Interviewer: The target is the pilus assembly protein PilZ from Marinobacter: MKLVHEQLGEFVFSTRDISDGGVFIVLGEQVFEPSIGDCVTVQVQGLPVPAPILDMVVVRRTIDGFGLQFADTAE

The starting nanobody, numbered sequentially along its chain, is: DVQLVESGGGLVQPGGSLRLSCAASESSSGTLTEAWYRQGPGEQRELVAVIILRRVTMYADSVKGRFTISRDNAKNMVYLLMSNLRPEDTAVYYCNRDGKPPWGQGTQVTVSS

Backbone model:
């Protein structure tokens, strides 16, 4: 999954958990240190046509990754 | 390994409707996309509809407004509701996760007067 943060740049992350309202991203060896509440865009890769670019919000950070929610359901 | 089983195909008249089902052996908690593909006679397999991150749907232009993809997480099911069917929708329909193997046997949909 490709993630773009306006200030921090462009990244490709793996996902661990997917729910109706959001996803959990595995950080791995990458350096990515957003603040809670930061807006990002994501685009799922691997489809035979380009996937929609989706607006999400960083809502959680742990030692191994971070949680995103869809911008229209973020609290 | 996840096993995917398609069902619900059949013979239908033009303008008719069918609902396809995709039964999965495991939950999709780690799955980015859940999709329906189809392959007509002598054609390449093409994407018909996809659910992205369990929420965002996308459709091929040829089926937009006529087909609806949906899911039931509790039952590990994905559905394709096909309405206003046309002869050109005749194909074997396959469900898939993440655009990669395994592929099921598919379910035949035939639209003919």

Designer: All structures and binding effects here are predicted by a model, and none is an experimental measurement.

Interviewer: How does p.Leu32Glu fare in the binder's CDR1?

Designer: It scores above the starting design and becomes the running best. Leu32 packs against the target's Thr15, Ile18 and Val44. Glu32 keeps Thr15 and Val44, trades Ile18 for Met1, and hydrogen-bonds to Thr15. Glutamate probably suits this partly polar spot because its carbon stem can pack while its tip accepts a hydrogen bond.

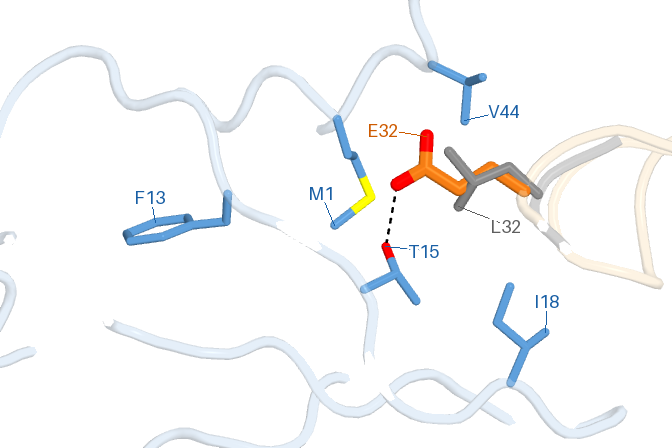
The p.Leu32Glu swap near target Met1, Thr15, Ile18 and Val44, with the old side chain gray, the new one orange and target residues blue. These views use one predicted model apiece and draw its polar contacts as dashes; some don't hold up in repeat predictions, and the text doesn't count them.

Interviewer: What about p.Ser29Tyr + p.Glu32Tyr + p.Arg54Ser + p.Arg55Ile?

Designer: That variant scores far below the running best, and the model cannot place it reliably. Before the swaps, Ser29 and CDR2's Arg54 hydrogen-bond to the backbone of target Ile18, Glu32 bonds to Thr15, and Arg55 forms a salt bridge with Asp72. Isoleucine cannot make that bridge, but no single swap can be blamed.

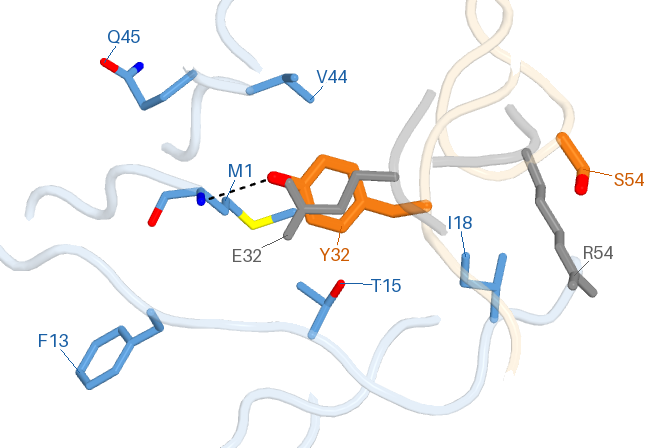
The p.Glu32Tyr and p.Arg54Ser swaps, with target Met1, Thr15, Ile18 and Val44.

Interviewer: And p.Arg54His alone?

Designer: It is computed to be favorable and is carried forward. His54 still rests against target Ile18, though arginine's hydrogen bond to that backbone goes, as does Glu32's contact with Met1. Those losses don't explain the gain, but they suggest the hydrogen bond is dispensable.

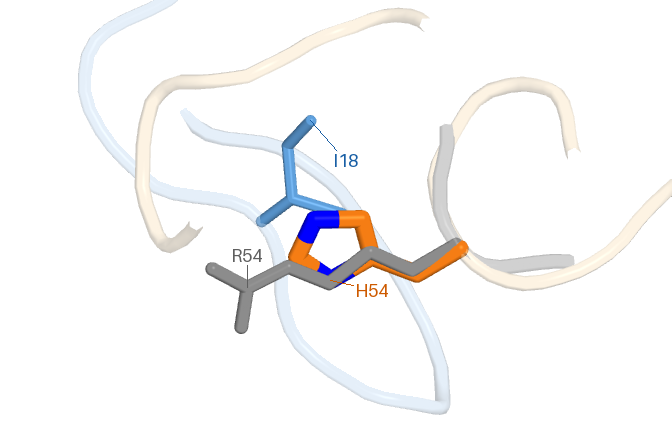
The p.Arg54His swap beside target Ile18.

Interviewer: What happens with p.Ser29Thr + p.Thr33Gly + p.Arg55Phe + p.Val56Pro?

Designer: The combination is computed to be strongly unfavorable, with no trustworthy bound arrangement. In the running best, Ser29 bonds to target Ile18, Thr33 packs on target Leu47, Arg55 pairs with Asp72, and Val56 lies against target Leu54. Phenylalanine removes the charge, while glycine and proline may disturb the loops, though their effects cannot be separated.

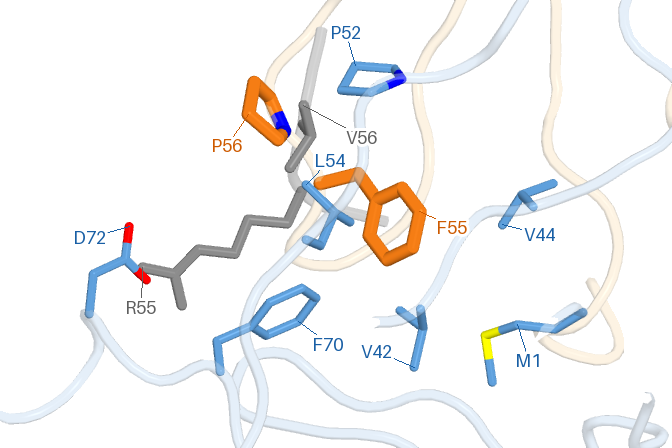
The p.Arg55Phe and p.Val56Pro swaps laid onto the earlier design's pose, with target Pro52, Leu54, Phe70 and Asp72.

Interviewer: How does p.Ser29Asp do?

Designer: It scores far below the running best. Ser29's main chain hydrogen-bonds to that of target Ile18, whereas Asp29 only grazes Asp17 and Ile18. Binder Leu53 also loses target Val23. Repulsion from the negatively charged Asp17 plausibly pushes the loop out of position.

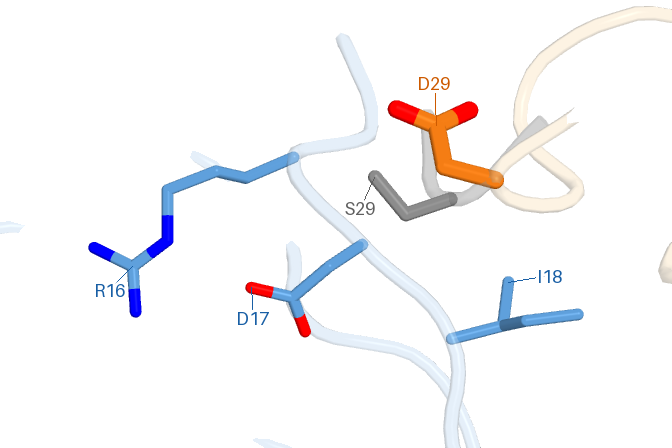
The p.Ser29Asp swap, with target Arg16, Asp17 and Ile18.

Interviewer: Take p.Ser29Phe + p.Thr31Val + p.Glu32Leu + p.Gly99Asp.

Designer: This variant scores below the running best. Phe29 packs on target Asp17 but lacks the backbone bond to Ile18, and Leu32 regains Ile18 while giving up the hydrogen bond to Thr15. Val31 and CDR3's Asp99 hardly reach the target, like the residues they replace. The reversal at 32 probably contributes, given the earlier comparison of leucine and glutamate.

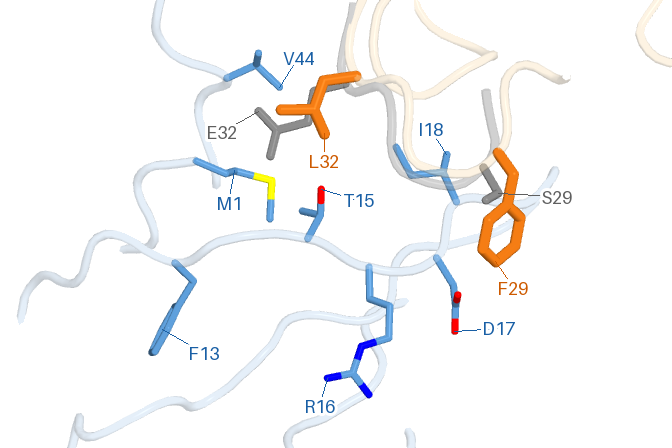
The p.Glu32Leu and p.Ser29Phe swaps, with target Thr15, Asp17, Ile18 and Val44.

Interviewer: What comes of p.Val50Ile + p.Arg55His + p.Met58Phe + p.Gly99Ile?

Designer: Together they are computed to be very unfavorable, and the docking becomes uncertain. Beforehand, Val50 packs on target Leu47, Met58 on Val49 and Pro52, and Arg55 bridges to Asp72, while Gly99 skims Gly46. Added bulk could crowd the target's loop, and histidine, shorter and mostly uncharged, is a poor substitute in a salt bridge. Neither explanation is tested alone.

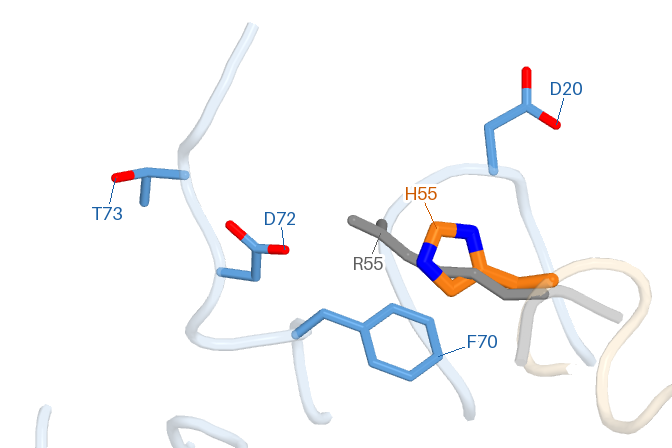
The p.Arg55His swap, with target Asp20, Phe70, Asp72 and Thr73.

Interviewer: And p.Ile52Tyr, in CDR2?

Designer: This swap alone scores far below the running best and leaves no dependable model of the complex. Binder Ile52 nestles among the target's Val44, Leu47 and Pro52. A large ring with a polar hydroxyl probably cannot fit that hydrophobic space.

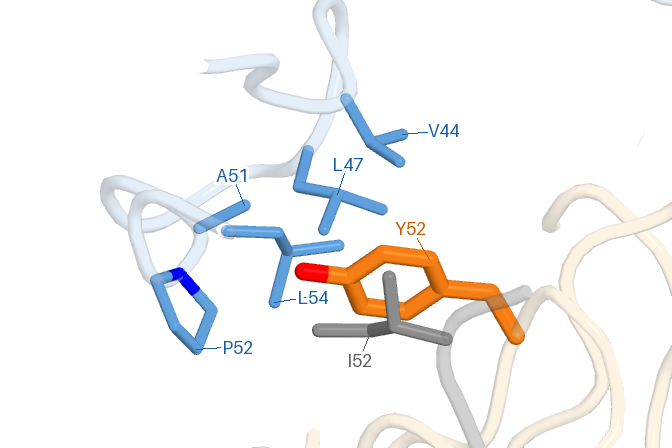
The p.Ile52Tyr swap, with target Val44, Leu47, Ala51 and Pro52.

Interviewer: What does p.Glu32Asp do?

Designer: It is computed to be unfavorable. Asp32 keeps the hydrogen bond to target Thr15 and the contact with Val44, but no longer packs on Thr15, and binder Ile52 loses target Leu47. Since the charge is unchanged, glutamate's extra carbon appears to matter.

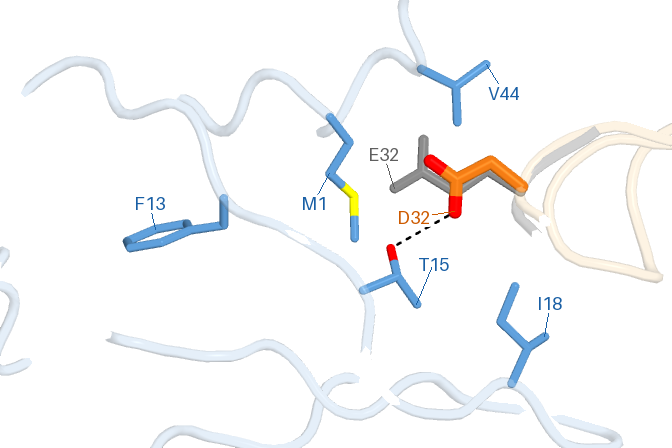
The p.Glu32Asp swap, with target Met1, Thr15, Ile18 and Val44.

Interviewer: And p.Glu32Phe?

Designer: Phenylalanine scores far below glutamate. The ring touches target Met1 and Ser14 as well as Thr15 and Val44, and binder Gly30 gains a backbone bond to Thr15. However, position 32's own hydrogen bond disappears, and Ile52 comes off target Leu47. Wider contact seems not to compensate for the lost polar tip.

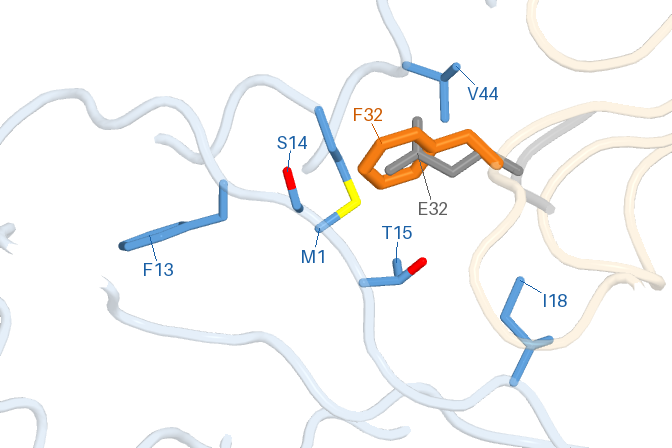
The p.Glu32Phe swap, with target Met1, Ser14, Thr15 and Val44.

Interviewer: Where does p.Gly30Arg + p.Glu32Val + p.Leu53Asn + p.Gly99Ala land?

Designer: It scores far below the running best. Arg30 reaches target Arg16, bringing like charges together, Val32 loses Thr15, and Ala99 remains peripheral. Leu53 packs among target Met1, Val23, Val44 and Phe70, but Asn53 keeps only Phe70 of these, turning to Ile18 and hydrogen-bonding to the Ser19 and Gly22 backbones. Vacating that hydrophobic patch may be costly, though the swaps are confounded.

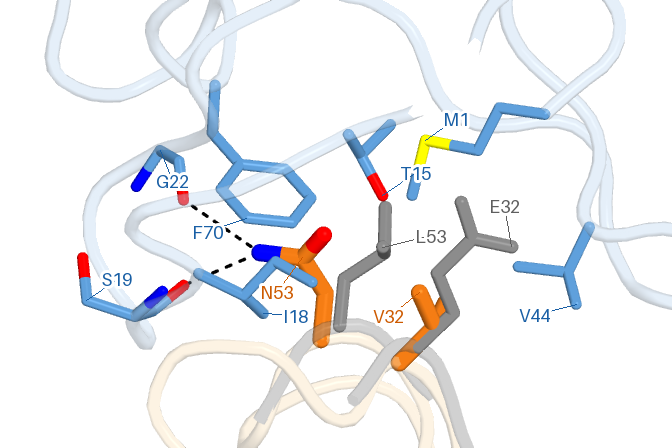
The p.Leu53Asn and p.Glu32Val swaps, with target Met1, Ile18, Ser19, Gly22, Val44 and Phe70.

Interviewer: How about p.Ser29Tyr + p.Gly30Asn + p.Thr33Ala + p.Gly99Asn?

Designer: The set is computed to be favorable, and all four swaps join the running best. Tyr29 retains the backbone bond to target Ile18, Asn30 only brushes the surface, and Ala33 still contacts target Leu47. Where Gly99 scarcely touches, Asn99 hydrogen-bonds to the Gly46 backbone and packs on Leu47. Binder Val50 and Ile52 leave that leucine, Ile52 gains Ala51, and Glu32 recovers Met1. The CDR3 bond is a plausible contributor, but no swap can be credited individually.

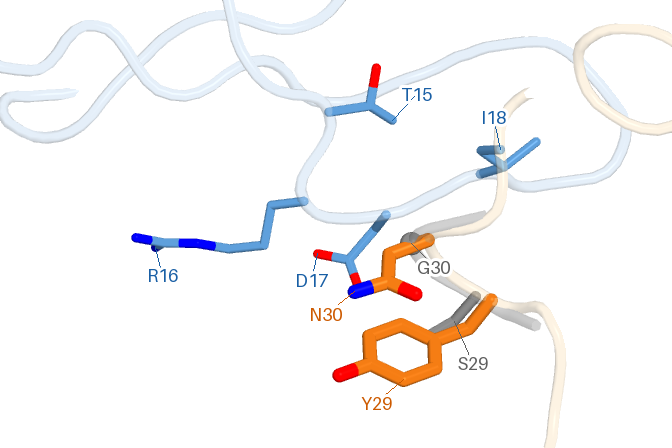
The p.Ser29Tyr and p.Gly30Asn swaps, with target Thr15, Arg16, Asp17 and Ile18.

Interviewer: What about p.Tyr29Arg?

Designer: It scores about level with the running best, so tyrosine stays. Arg29 preserves the backbone bond to target Ile18 and adds packing on Asp17, without a salt bridge. A main-chain bond can be made by very different residues, which may explain the tolerance.

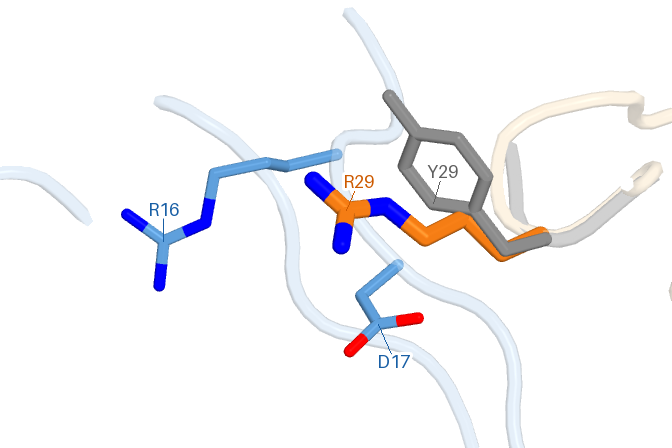
The p.Tyr29Arg swap, with target Arg16 and Asp17.

Interviewer: And p.Ile52Leu?

Designer: Leucine scores below isoleucine. It holds target Val44 and Pro52 but loses Ala51. Nearby, binder Ala33 slips off target Leu47 and Met58 off Pro52, although Leu53 gains Ile18. The two side chains are the same size, so the branch position probably governs the fit.

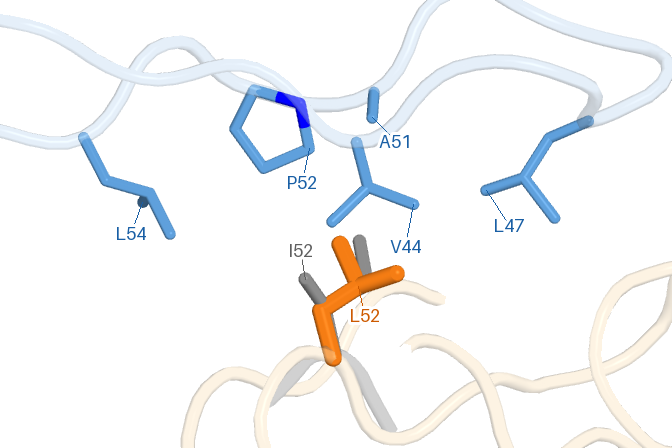
The p.Ile52Leu swap, with target Val44, Leu47, Ala51 and Pro52.

Interviewer: How does p.Glu32Phe fare on this background?

Designer: It is again computed to be strongly unfavorable. Phe32 keeps only target Val44, losing Met1 and Thr15, and binder Leu53 loses Met1 and Val23. Tyr29 and Asn30 gain hydrogen bonds to Asp17, but the ring seems to unsettle packing that matters more.

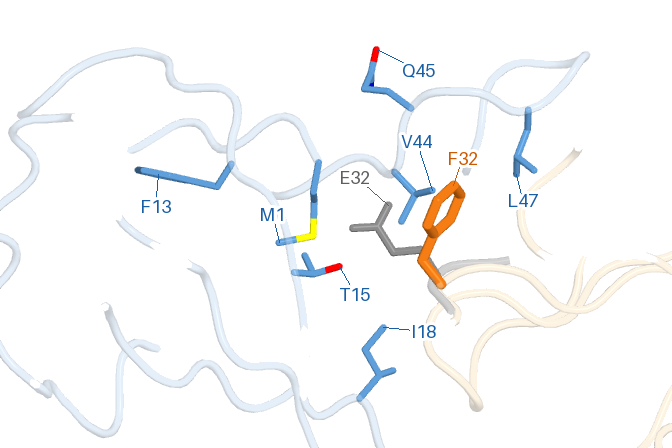
The p.Glu32Phe swap, with target Met1, Thr15, Val44 and Leu47.

Interviewer: And p.Asn30Leu + p.Thr31Trp + p.Glu32Asp + p.Ile52Ser?

Designer: That variant scores far below the running best, with no credible placement on the target. Asn30 and Thr31 make only glancing contact, but Glu32 engages target Met1, Thr15 and Val44, and Ile52 covers Val44, Ala51 and Pro52. Aspartate is already unfavorable alone, and serine would probably leave a hydrophobic gap, though each share is unknown.

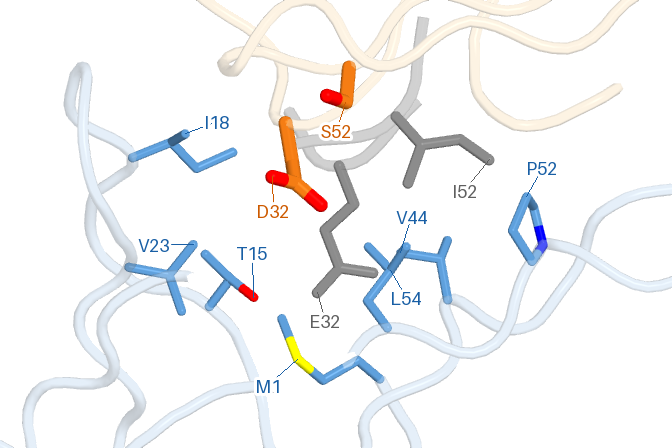
The p.Glu32Asp and p.Ile52Ser swaps laid onto the earlier design's pose, with target Met1, Thr15, Val44 and Pro52.

Interviewer: Which design is best overall?

Designer: The one carrying p.Ser29Tyr + p.Gly30Asn + p.Leu32Glu + p.Thr33Ala + p.Arg54His + p.Gly99Asn. It scores far above the start, with a confidently predicted interface: DVQLVESGGGLVQPGGSLRLSCAASESSYNTEAEAWYRQGPGEQRELVAVIILHRVTMYADSVKGRFTISRDNAKNMVYLLMSNLRPEDTAVYYCNRDNKPPWGQGTQVTVSS

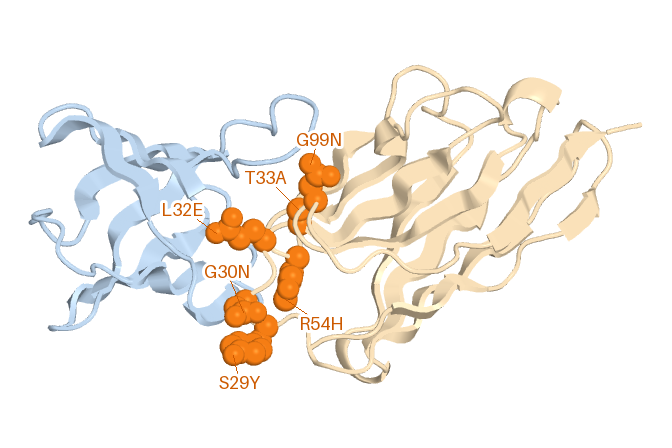
The final complex, with the target pale blue, the binder pale orange and side chains that differ from the start as orange spheres.

Interviewer: What does this target want from a binder?

Designer: The predictions favor a hydrophobic CDR2 core with well-placed polar contacts around it. Binder Ile52 fits against target Val44, Ala51 and Pro52, and Leu53 covers Met1, Val23, Val44 and Phe70. Val56 and Met58 extend that surface, while the framework's Tyr37 and Leu47 meet target Pro48.

Around the core, they favor glutamate at binder position 32 for target Thr15, histidine over arginine at 54, and a residue at 29, such as tyrosine or arginine, that preserves the backbone bond to Ile18. Arg55's bridge to Asp72 and Asn99's bond to Gly46 look worth keeping, although neither position is tested alone, and nor is Leu53. The predictions argue against aspartate at 29, against leucine, aspartate or phenylalanine at 32, and against leucine or tyrosine at 52.